# Reading a nanobody interface on a bacterial Tyr recombinase domain

Target, a bacterial Tyr recombinase domain-containing protein: MKIAVPLKRRISMGASTKTRILSDQELKLFFESFNLEKKTDWYYYHVFRIQYLTALRISDMMRLTTDQVKTKHFYIIEKKTGKKREVYLCDEAFTLSNNLCKHAEKASFKHILTKKDDSSYRRSIKLYCKKAKINPDRVSTHSFRKTIANKVSILKGTKAASKLLNHSKLSTTELYLDGSQQSIESAIDLVSGGL

Starting nanobody (VHH): QVQLVESGGGLVQAGGSLTLSCVASGRTESIFAMGWFRQAPGKEREFVAAINWLNGRTNYADSVKGRFTISRDDAKNTVYLQMNSLKPEETAVYYCAANSRRPRLDSAEEYTYWGQGTQVTVSS

Predicted complex (target, then binder):
Amino acid sequence: MKIAVPLKRRISMGASTKTRILSDQELKLFFESFNLEKKTDWYYYHVFRIQYLTALRISDMMRLTTDQVKTKHFYIIEKKTGKKREVYLCDEAFTLSNNLCKHAEKASFKHILTKKDDSSYRRSIKLYCKKAKINPDRVSTHSFRKTIANKVSILKGTKAASKLLNHSKLSTTELYLDGSQQSIESAIDLVSGGL
Amino acid sequence: QVQLVESGGGLVQAGGSLTLSCVASGRTESIFAMGWFRQAPGKEREFVAAINWLNGRTNYADSVKGRFTISRDDAKNTVYLQMNSLKPEETAVYYCAANSRRPRLDSAEEYTYWGQGTQVTVSS
Repeated sequence: MKIAVPLKRRISMGASTKTRILSDQELKLFFESFNLEKKTDWYYYHVFRIQYLTALRISDMMRLTTDQVKTKHFYIIEKKTGKKREVYLCDEAFTLSNNLCKHAEKASFKHILTKKDDSSYRRSIKLYCKKAKINPDRVSTHSFRKTIANKVSILKGTKAASKLLNHSKLSTTELYLDGSQQSIESAIDLVSGGL
Repeated sequence: QVQLVESGGGLVQAGGSLTLSCVASGRTESIFAMGWFRQAPGKEREFVAAINWLNGRTNYADSVKGRFTISRDDAKNTVYLQMNSLKPEETAVYYCAANSRRPRLDSAEEYTYWGQGTQVTVSS
């Protein structure tokens, strides 16, 4: 008789294959690798920077309409969970979203992201990691979402990170966060540097 | 591909104020950051202030912090440098600069486009 391994245990056993966070230095190098005079670089800079600033899943970003991003505050229905999610665009994210909006409207698209397949974004992340001399292993679109959530958890607590990620349970947030020694040291540095 | 034109320079007494402007034209959608540098006679060009065009974050040389303010007007593709409490040693040609990459904002080597400069003279 075959005994099924619990899903939680199998997820835990696969932890080494999970999407990793980026360090502060890796984030700096990654975003410094873009040349905004190149149309492809311009596009992916806007996408990945907005994702980092909002913690949205790429699947939900692909559903953002040009009309929605004309305000800084709106609601979406998450594709993965069906949950209603509040989206707030900080000034930088709002500017970047409006730039994508103008770009999309010139091509008569109704969504701010004109590339409609998830694999284009995953490939591009790995290409920009290589350009920035960052190890691309286990880096995906979720890396930005996970990275900003980890920073928020360290600075503002797990409850704030849970709200950012739109999780109904704190335990789900804890599985998503990385408590590595390097992450702890980065948070200590931020606290020690003051405001 | 990007053209920068400074204005607002002139003669001012020590302790006075002056506002410099820099208008960008051409392919301005590719601008990542804009900044101000200055060069006094016989000196190397030095960083004054910079602003990230996309997020508005600013950076200042230590010598001007608290007295100078950099700002932007996106509709006019213009960056401003408000200079208060001016000192005679701040007499220089002030240059506007722009780049299309995310470099160190305080390094002149990282800027691709430069204006022709505007003279600021601070008298005793």

The site combines a target loop, Phe34 to Glu37, with helical residues including Glu32, Trp42, Tyr45, Glu92 and Leu96. At the start, the binder's Arg27, Ser100 and Tyr113 hydrogen-bond to that loop, and its Phe32 rests on target Leu36 and Tyr45. Binder Leu54 and Asn55 meet target Leu96 and Glu92, respectively.

All structures and binding effects here are predicted by computation, not measured in a laboratory. Residues are numbered sequentially along each chain, without an antibody numbering scheme. Each mutation changes the binder and is compared with the running best, initially the starting design.

## Trial 1

What does Ser30Arg in CDR1 do?

Result: It scores about level with the start and is not kept. Serine only grazes target Leu36 and Glu37, and arginine finds no lasting contact. Little is lost, and the added positive charge gains no partner.

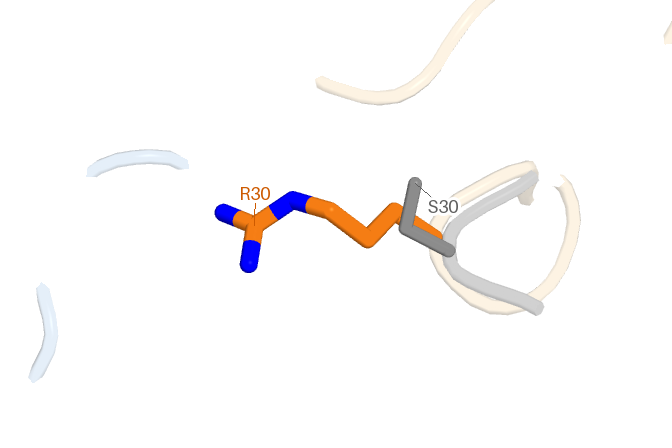
Ser30Arg, with the old binder overlaid on the new pose and no target residue near enough to draw; close-ups show old side chains in gray, new ones in orange and target residues in blue. Throughout, dashed lines are the polar contacts of just the one model drawn; only those that persist from model to model count as bonds in the text.

## Trial 2

How does Leu54Phe in CDR2 fare?

Result: The modelled interface improves, making this the running best. Leucine packs against target Leu96 alone, whereas phenylalanine also reaches Leu36, Tyr45, Glu92 and Thr95. The broad ring probably fills a largely hydrophobic patch more completely. Binder Glu29 also comes to rest against target Trp42.

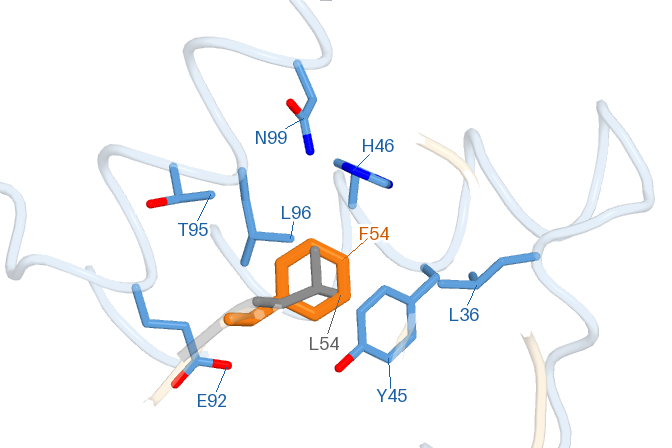
Leu54Phe with target Leu36, Tyr45, Glu92, Thr95 and Leu96.

## Trial 3

What follows from Ser100Gly in CDR3?

Result: The variant scores below the running best and is dropped. Serine makes a backbone-to-backbone hydrogen bond with target Leu36 and packs against Glu37. Glycine keeps that bond and adds another to the Glu37 backbone, but loses the packing. The missing side chain, or glycine's flexibility, may outweigh the extra bond.

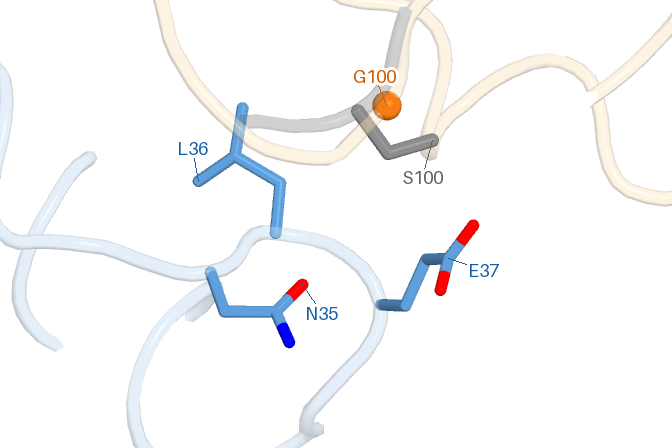
Ser100Gly with target Asn35, Leu36 and Glu37.

## Trial 4

What is the effect of Glu29Ile in CDR1?

Result: The modelled interface deteriorates sharply, so Glu29 stays. Glutamate packs against target Trp42 and shares a hydrogen bond with it involving the backbone. With isoleucine, the binder cannot be placed reliably. A branched, nonpolar side chain may disturb the loop's shape, though no contacts are available to confirm this.

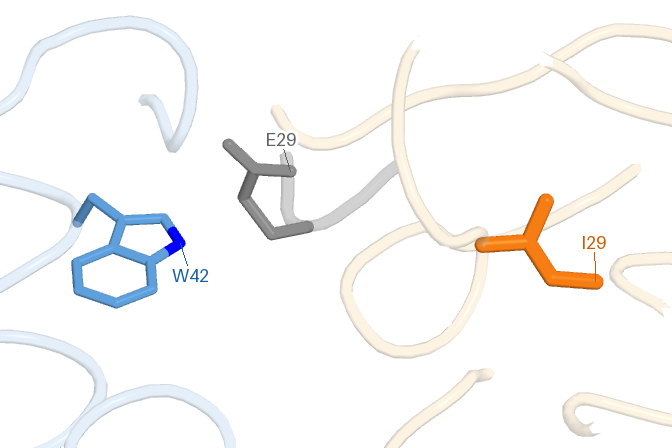
Glu29Ile near target Trp42, with the variant overlaid on the earlier design's pose.

## Trial 5

How does Thr112Ser in CDR3 compare?

Result: The modelled interface is essentially unchanged, and threonine is retained. Both residues merely brush target Glu37, so the methyl group that distinguishes them seems to matter little.

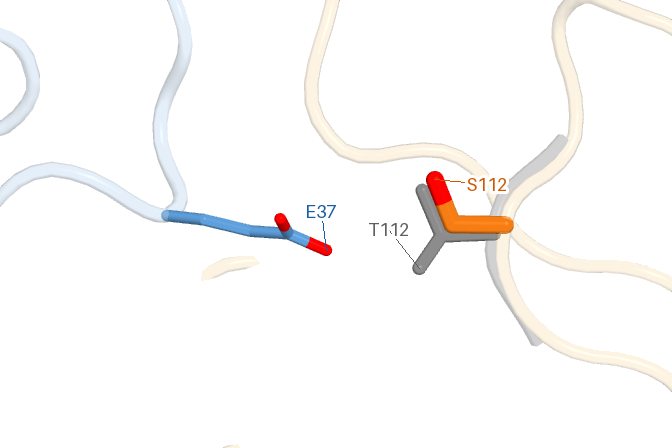
Thr112Ser with target Glu37.

## Trial 6

What happens with Phe54Asn in CDR2?

Result: It scores below the running best, which keeps its phenylalanine. Asparagine still touches target Thr95 and Leu96 but gives up Leu36, Tyr45 and Glu92. A smaller, polar side chain appears to cover this patch poorly.

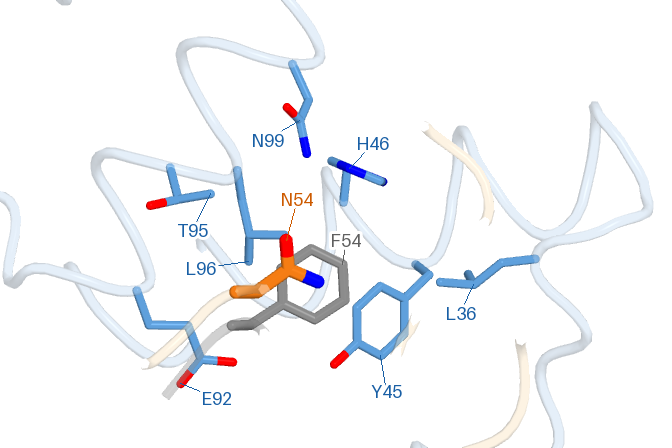
Phe54Asn with target Leu36, Tyr45, Glu92, Thr95 and Leu96.

## Trial 7

Where does Ser100Arg in CDR3 leave the design?

Result: Far below the running best, and it is discarded. Serine's backbone bond to target Leu36 and packing on Glu37 give way to an uncertain pose. Arginine could in principle pair with Glu37, but its bulk may not fit where the two backbones run so close.

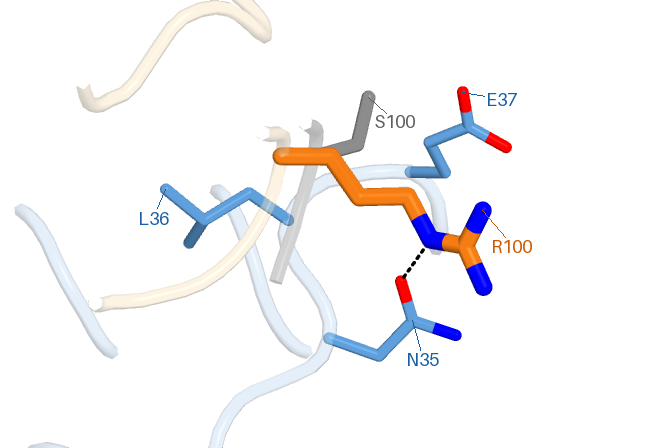
Ser100Arg with target Asn35, Leu36 and Glu37.

## Trial 8

What does Asn55Arg in CDR2 bring?

Result: The modelled interface deteriorates greatly, and Asn55 remains. Asparagine packs against target Glu92, while the arginine variant has no dependable placement. Crowding or repulsion from nearby target Arg49 could be responsible, but neither is demonstrated.

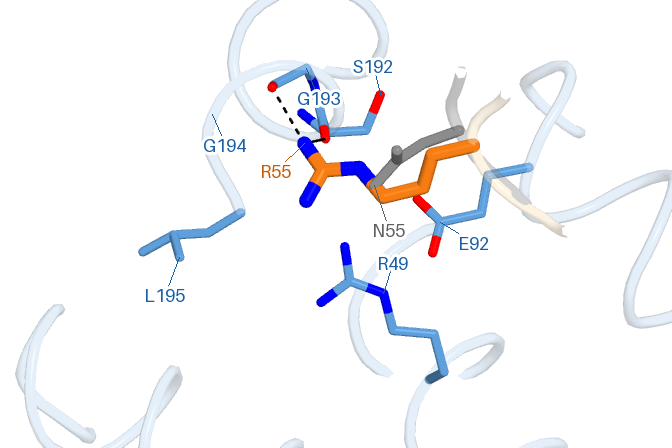
Asn55Arg with target Arg49, Glu92 and Ser192 to Leu195.

## Trial 9

How does Glu29Asp in CDR1 turn out?

Result: It scores above the running best and replaces it, carrying Phe54 along. Aspartate preserves both the backbone hydrogen bond and the packing with target Trp42, and binder Ser30 now packs against target Leu36. The same charge on a side chain one carbon shorter may let CDR1 settle more snugly.

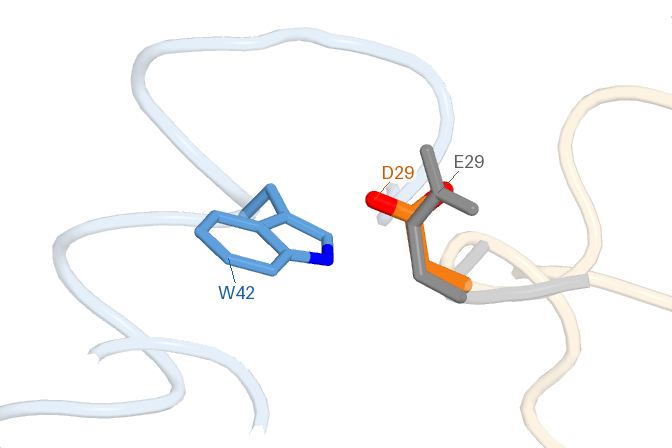
Glu29Asp with target Trp42.

## Trial 10

What comes of Arg27Glu in CDR1?

Result: The variant scores far below the running best and is set aside. Arginine only skims target Leu36, Glu37 and Trp42, and glutamate holds no stable contact. Binder Arg57 also loses its hydrogen bond to the backbone of target Gly194. Such light contacts hardly explain so large a drop; a new negative charge near target Glu37 and binder Asp29 is a plausible cause.

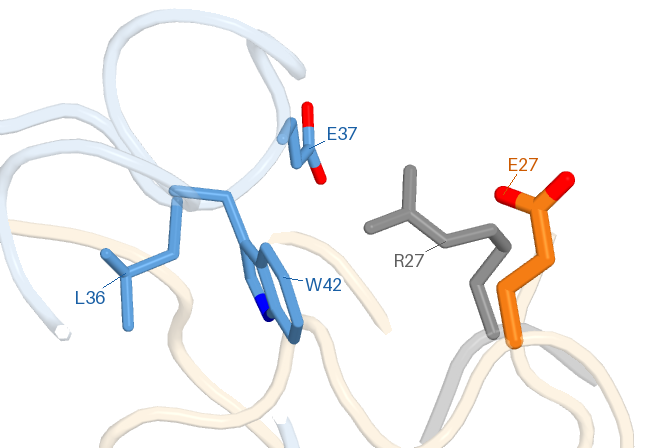
Arg27Glu with target Leu36, Glu37 and Trp42.

## Trial 11

What does Ser30Asn in CDR1 do?

Result: It scores roughly even with the running best, so serine stays. Serine's packing on target Leu36 and Glu37 becomes a faint touch on those residues and Trp42. Binder Asp29, Ser100 and Arg101 gain backbone hydrogen bonds with target Asn99, Glu37 and Leu36, respectively. However, binder Phe32 loses target Leu36 and Tyr45, and Phe54 loses Leu36. The gains and losses appear to cancel.

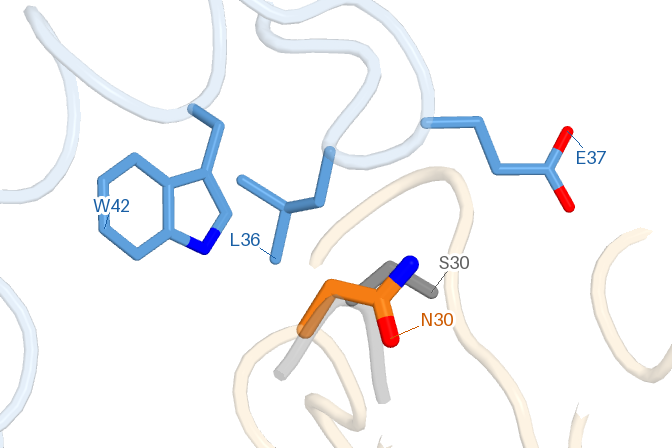
Ser30Asn with target Leu36, Glu37 and Trp42.

## Trial 12

How does Tyr113His in CDR3 fare?

Result: The modelled interface holds about steady, and the running best is unchanged. Tyrosine both packs against target Glu37 and hydrogen-bonds to it. Histidine keeps only the hydrogen bond, suggesting that this is the more valuable contact.

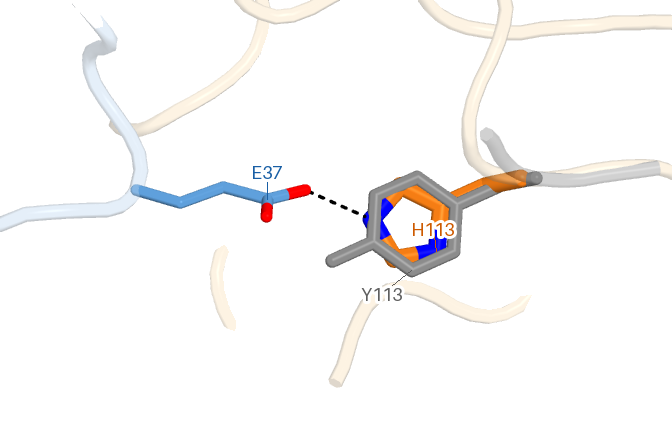
Tyr113His with target Glu37.

## Trial 13

What is the effect of Ser100Ile in CDR3?

Result: The modelled interface deteriorates, and Ser100 is kept. Isoleucine retains the backbone bond with target Leu36 and the packing on Glu37. Binder Arg27 even gains a bond to the Leu36 backbone, and Arg57 packs against target Gly193. The contacts do not explain the decline, although glycine, arginine and isoleucine together point to a preference for a small hydroxyl-bearing side chain.

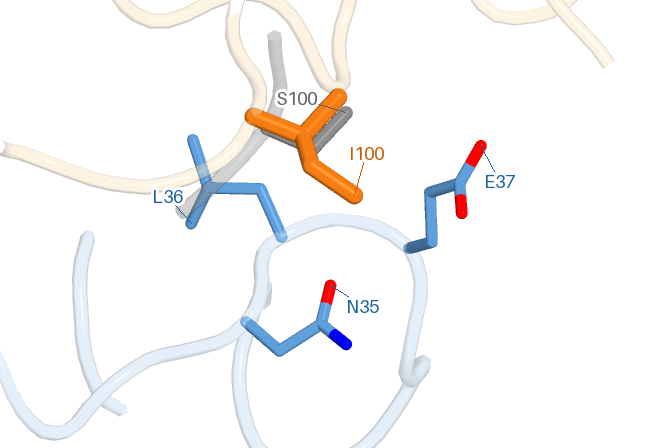
Ser100Ile with target Asn35, Leu36 and Glu37.

## Trial 14

What happens with Arg101Ala in CDR3?

Result: It scores below the running best and is not adopted. Arginine packs against target Asn35, while alanine scarcely reaches Phe34 and Asn35. The bond from binder Arg57 to the backbone of target Gly194 also disappears. The long side chain probably helps support CDR3 against the target loop.

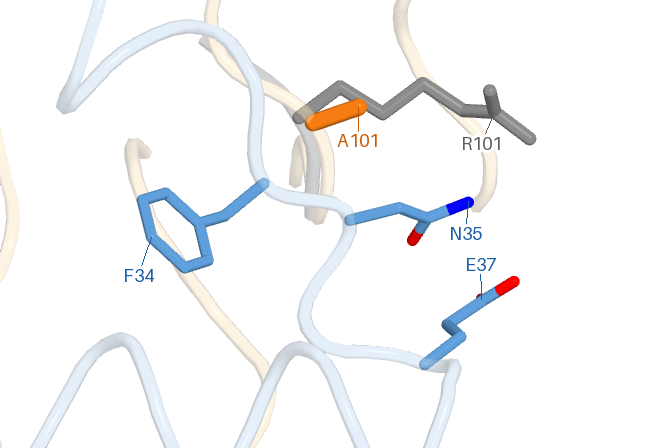
Arg101Ala with target Phe34, Asn35 and Glu37.

## Trial 15

How does Ser30Lys in CDR1 compare?

Result: The modelled interface improves, and Lys30 joins Asp29 and Phe54 in the running best. Serine packs on target Leu36 and Glu37; lysine keeps the Leu36 contact and forms a salt bridge with Glu37. Binder Asp29 gains another hydrogen bond to target Trp42 and packs on Asn99, while binder Phe32 reaches target Phe34. Binder Arg57 loses its bond to target Gly194.

The salt bridge likely helps, but positive charge alone does not guarantee one, since arginine made none here. That trial preceded Phe54 and Asp29, so either side-chain shape or surroundings could explain the difference.

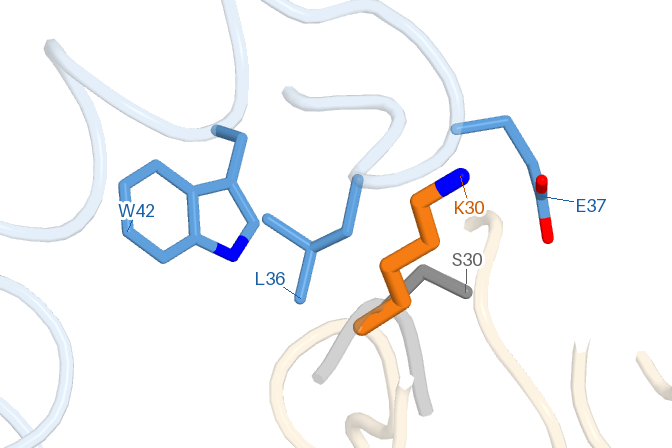
Ser30Lys with target Leu36, Glu37 and Trp42.

## Trial 16

What follows from Asp29Glu in CDR1?

Result: This reversion scores below the running best, so aspartate remains. Glutamate keeps the backbone bond and packing with target Trp42 but loses the additional hydrogen bond and the Asn99 contact. Binder Phe32 loses target Phe34, while Arg57 gains a bond to the backbone of target Gly193. The shorter acid seems to fit better with either serine or lysine beside it.

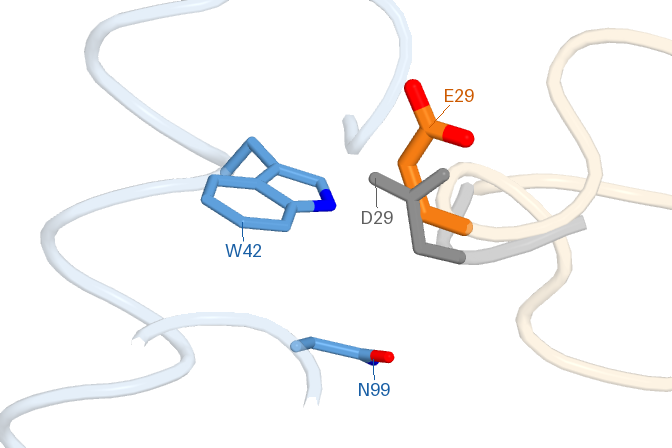
Asp29Glu with target Trp42 and Asn99.

## Trial 17

What does Tyr113Phe in CDR3 bring?

Result: The modelled interface deteriorates, leaving tyrosine in place. Without the hydroxyl, the hydrogen bond to target Glu37 vanishes and the packing fades to a slight touch. Since histidine is tolerated, a hydrogen-bond donor appears to matter more than a ring alone.

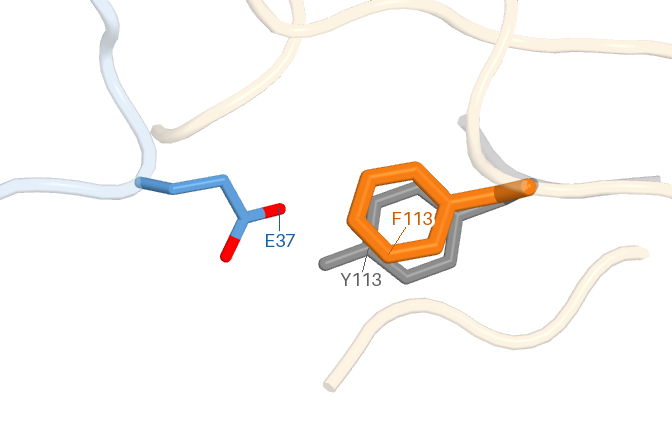
Tyr113Phe with target Glu37.

## Trial 18

How does Phe54Pro in CDR2 turn out?

Result: It scores far below the running best and is discarded. Proline touches target Glu92 and Leu96 but loses Leu36, Tyr45 and Thr95, and binder Tyr113 stops packing on target Glu37. Proline covers less surface and constrains the backbone, which may explain a steeper drop than asparagine causes.

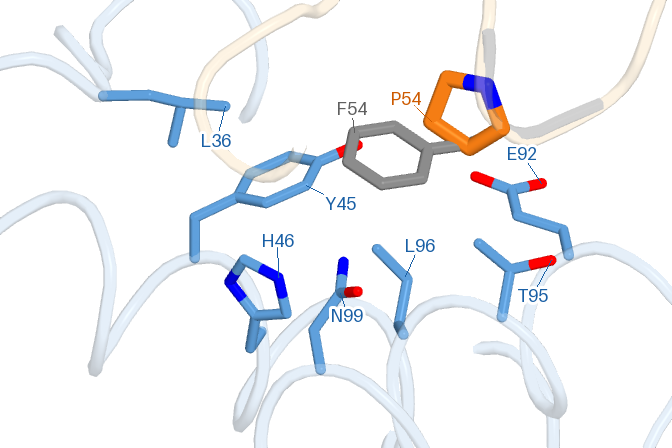
Phe54Pro with target Leu36, Tyr45, Glu92, Thr95 and Leu96.

## What this target wants

The best design overall carries Glu29Asp, Ser30Lys and Leu54Phe. It scores far above the start, and its predicted interface is moderately confident.

Final nanobody: QVQLVESGGGLVQAGGSLTLSCVASGRTDKIFAMGWFRQAPGKEREFVAAINWFNGRTNYADSVKGRFTISRDDAKNTVYLQMNSLKPEETAVYYCAANSRRPRLDSAEEYTYWGQGTQVTVSS

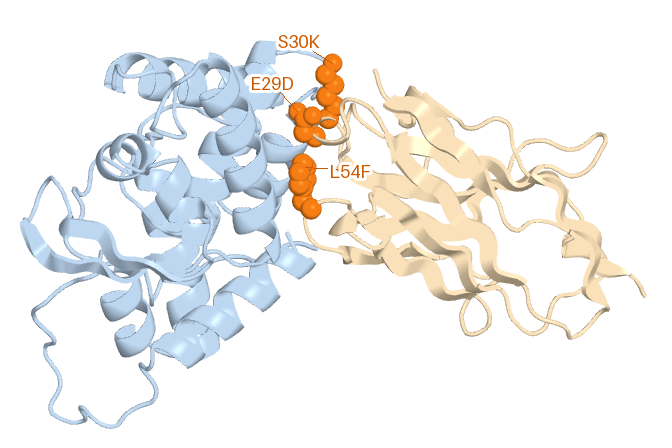
The whole final complex, with the target in pale blue, the binder in pale orange and the side chains that differ from the start as orange spheres.

The predictions favor a broad aromatic side chain at binder position 54, covering the target patch around Leu36, Tyr45 and Leu96. Binder Phe32 shares this patch, though no trial varies it. At binder position 29, they favor the short acid aspartate against target Trp42 and Asn99.

Around target Glu37, the favored binder residues are lysine at 30 for a salt bridge, serine at 100 for a close fit with a hydrogen bond, and a donor such as tyrosine or histidine at 113. Binder Asn55, beside target Glu92 and Ser192, is worth keeping, as are Arg27 and Arg101. Position 112 accepts threonine or serine.

In the binder, the predictions argue against asparagine or proline at 54, isoleucine at 29, glutamate at 27, alanine at 101, phenylalanine at 113, and either glycine or a bulky residue at 100. They also caution against adding arginine simply because a target acid is nearby: at both 55 and 100, it leaves the modelled binder without a reliable pose.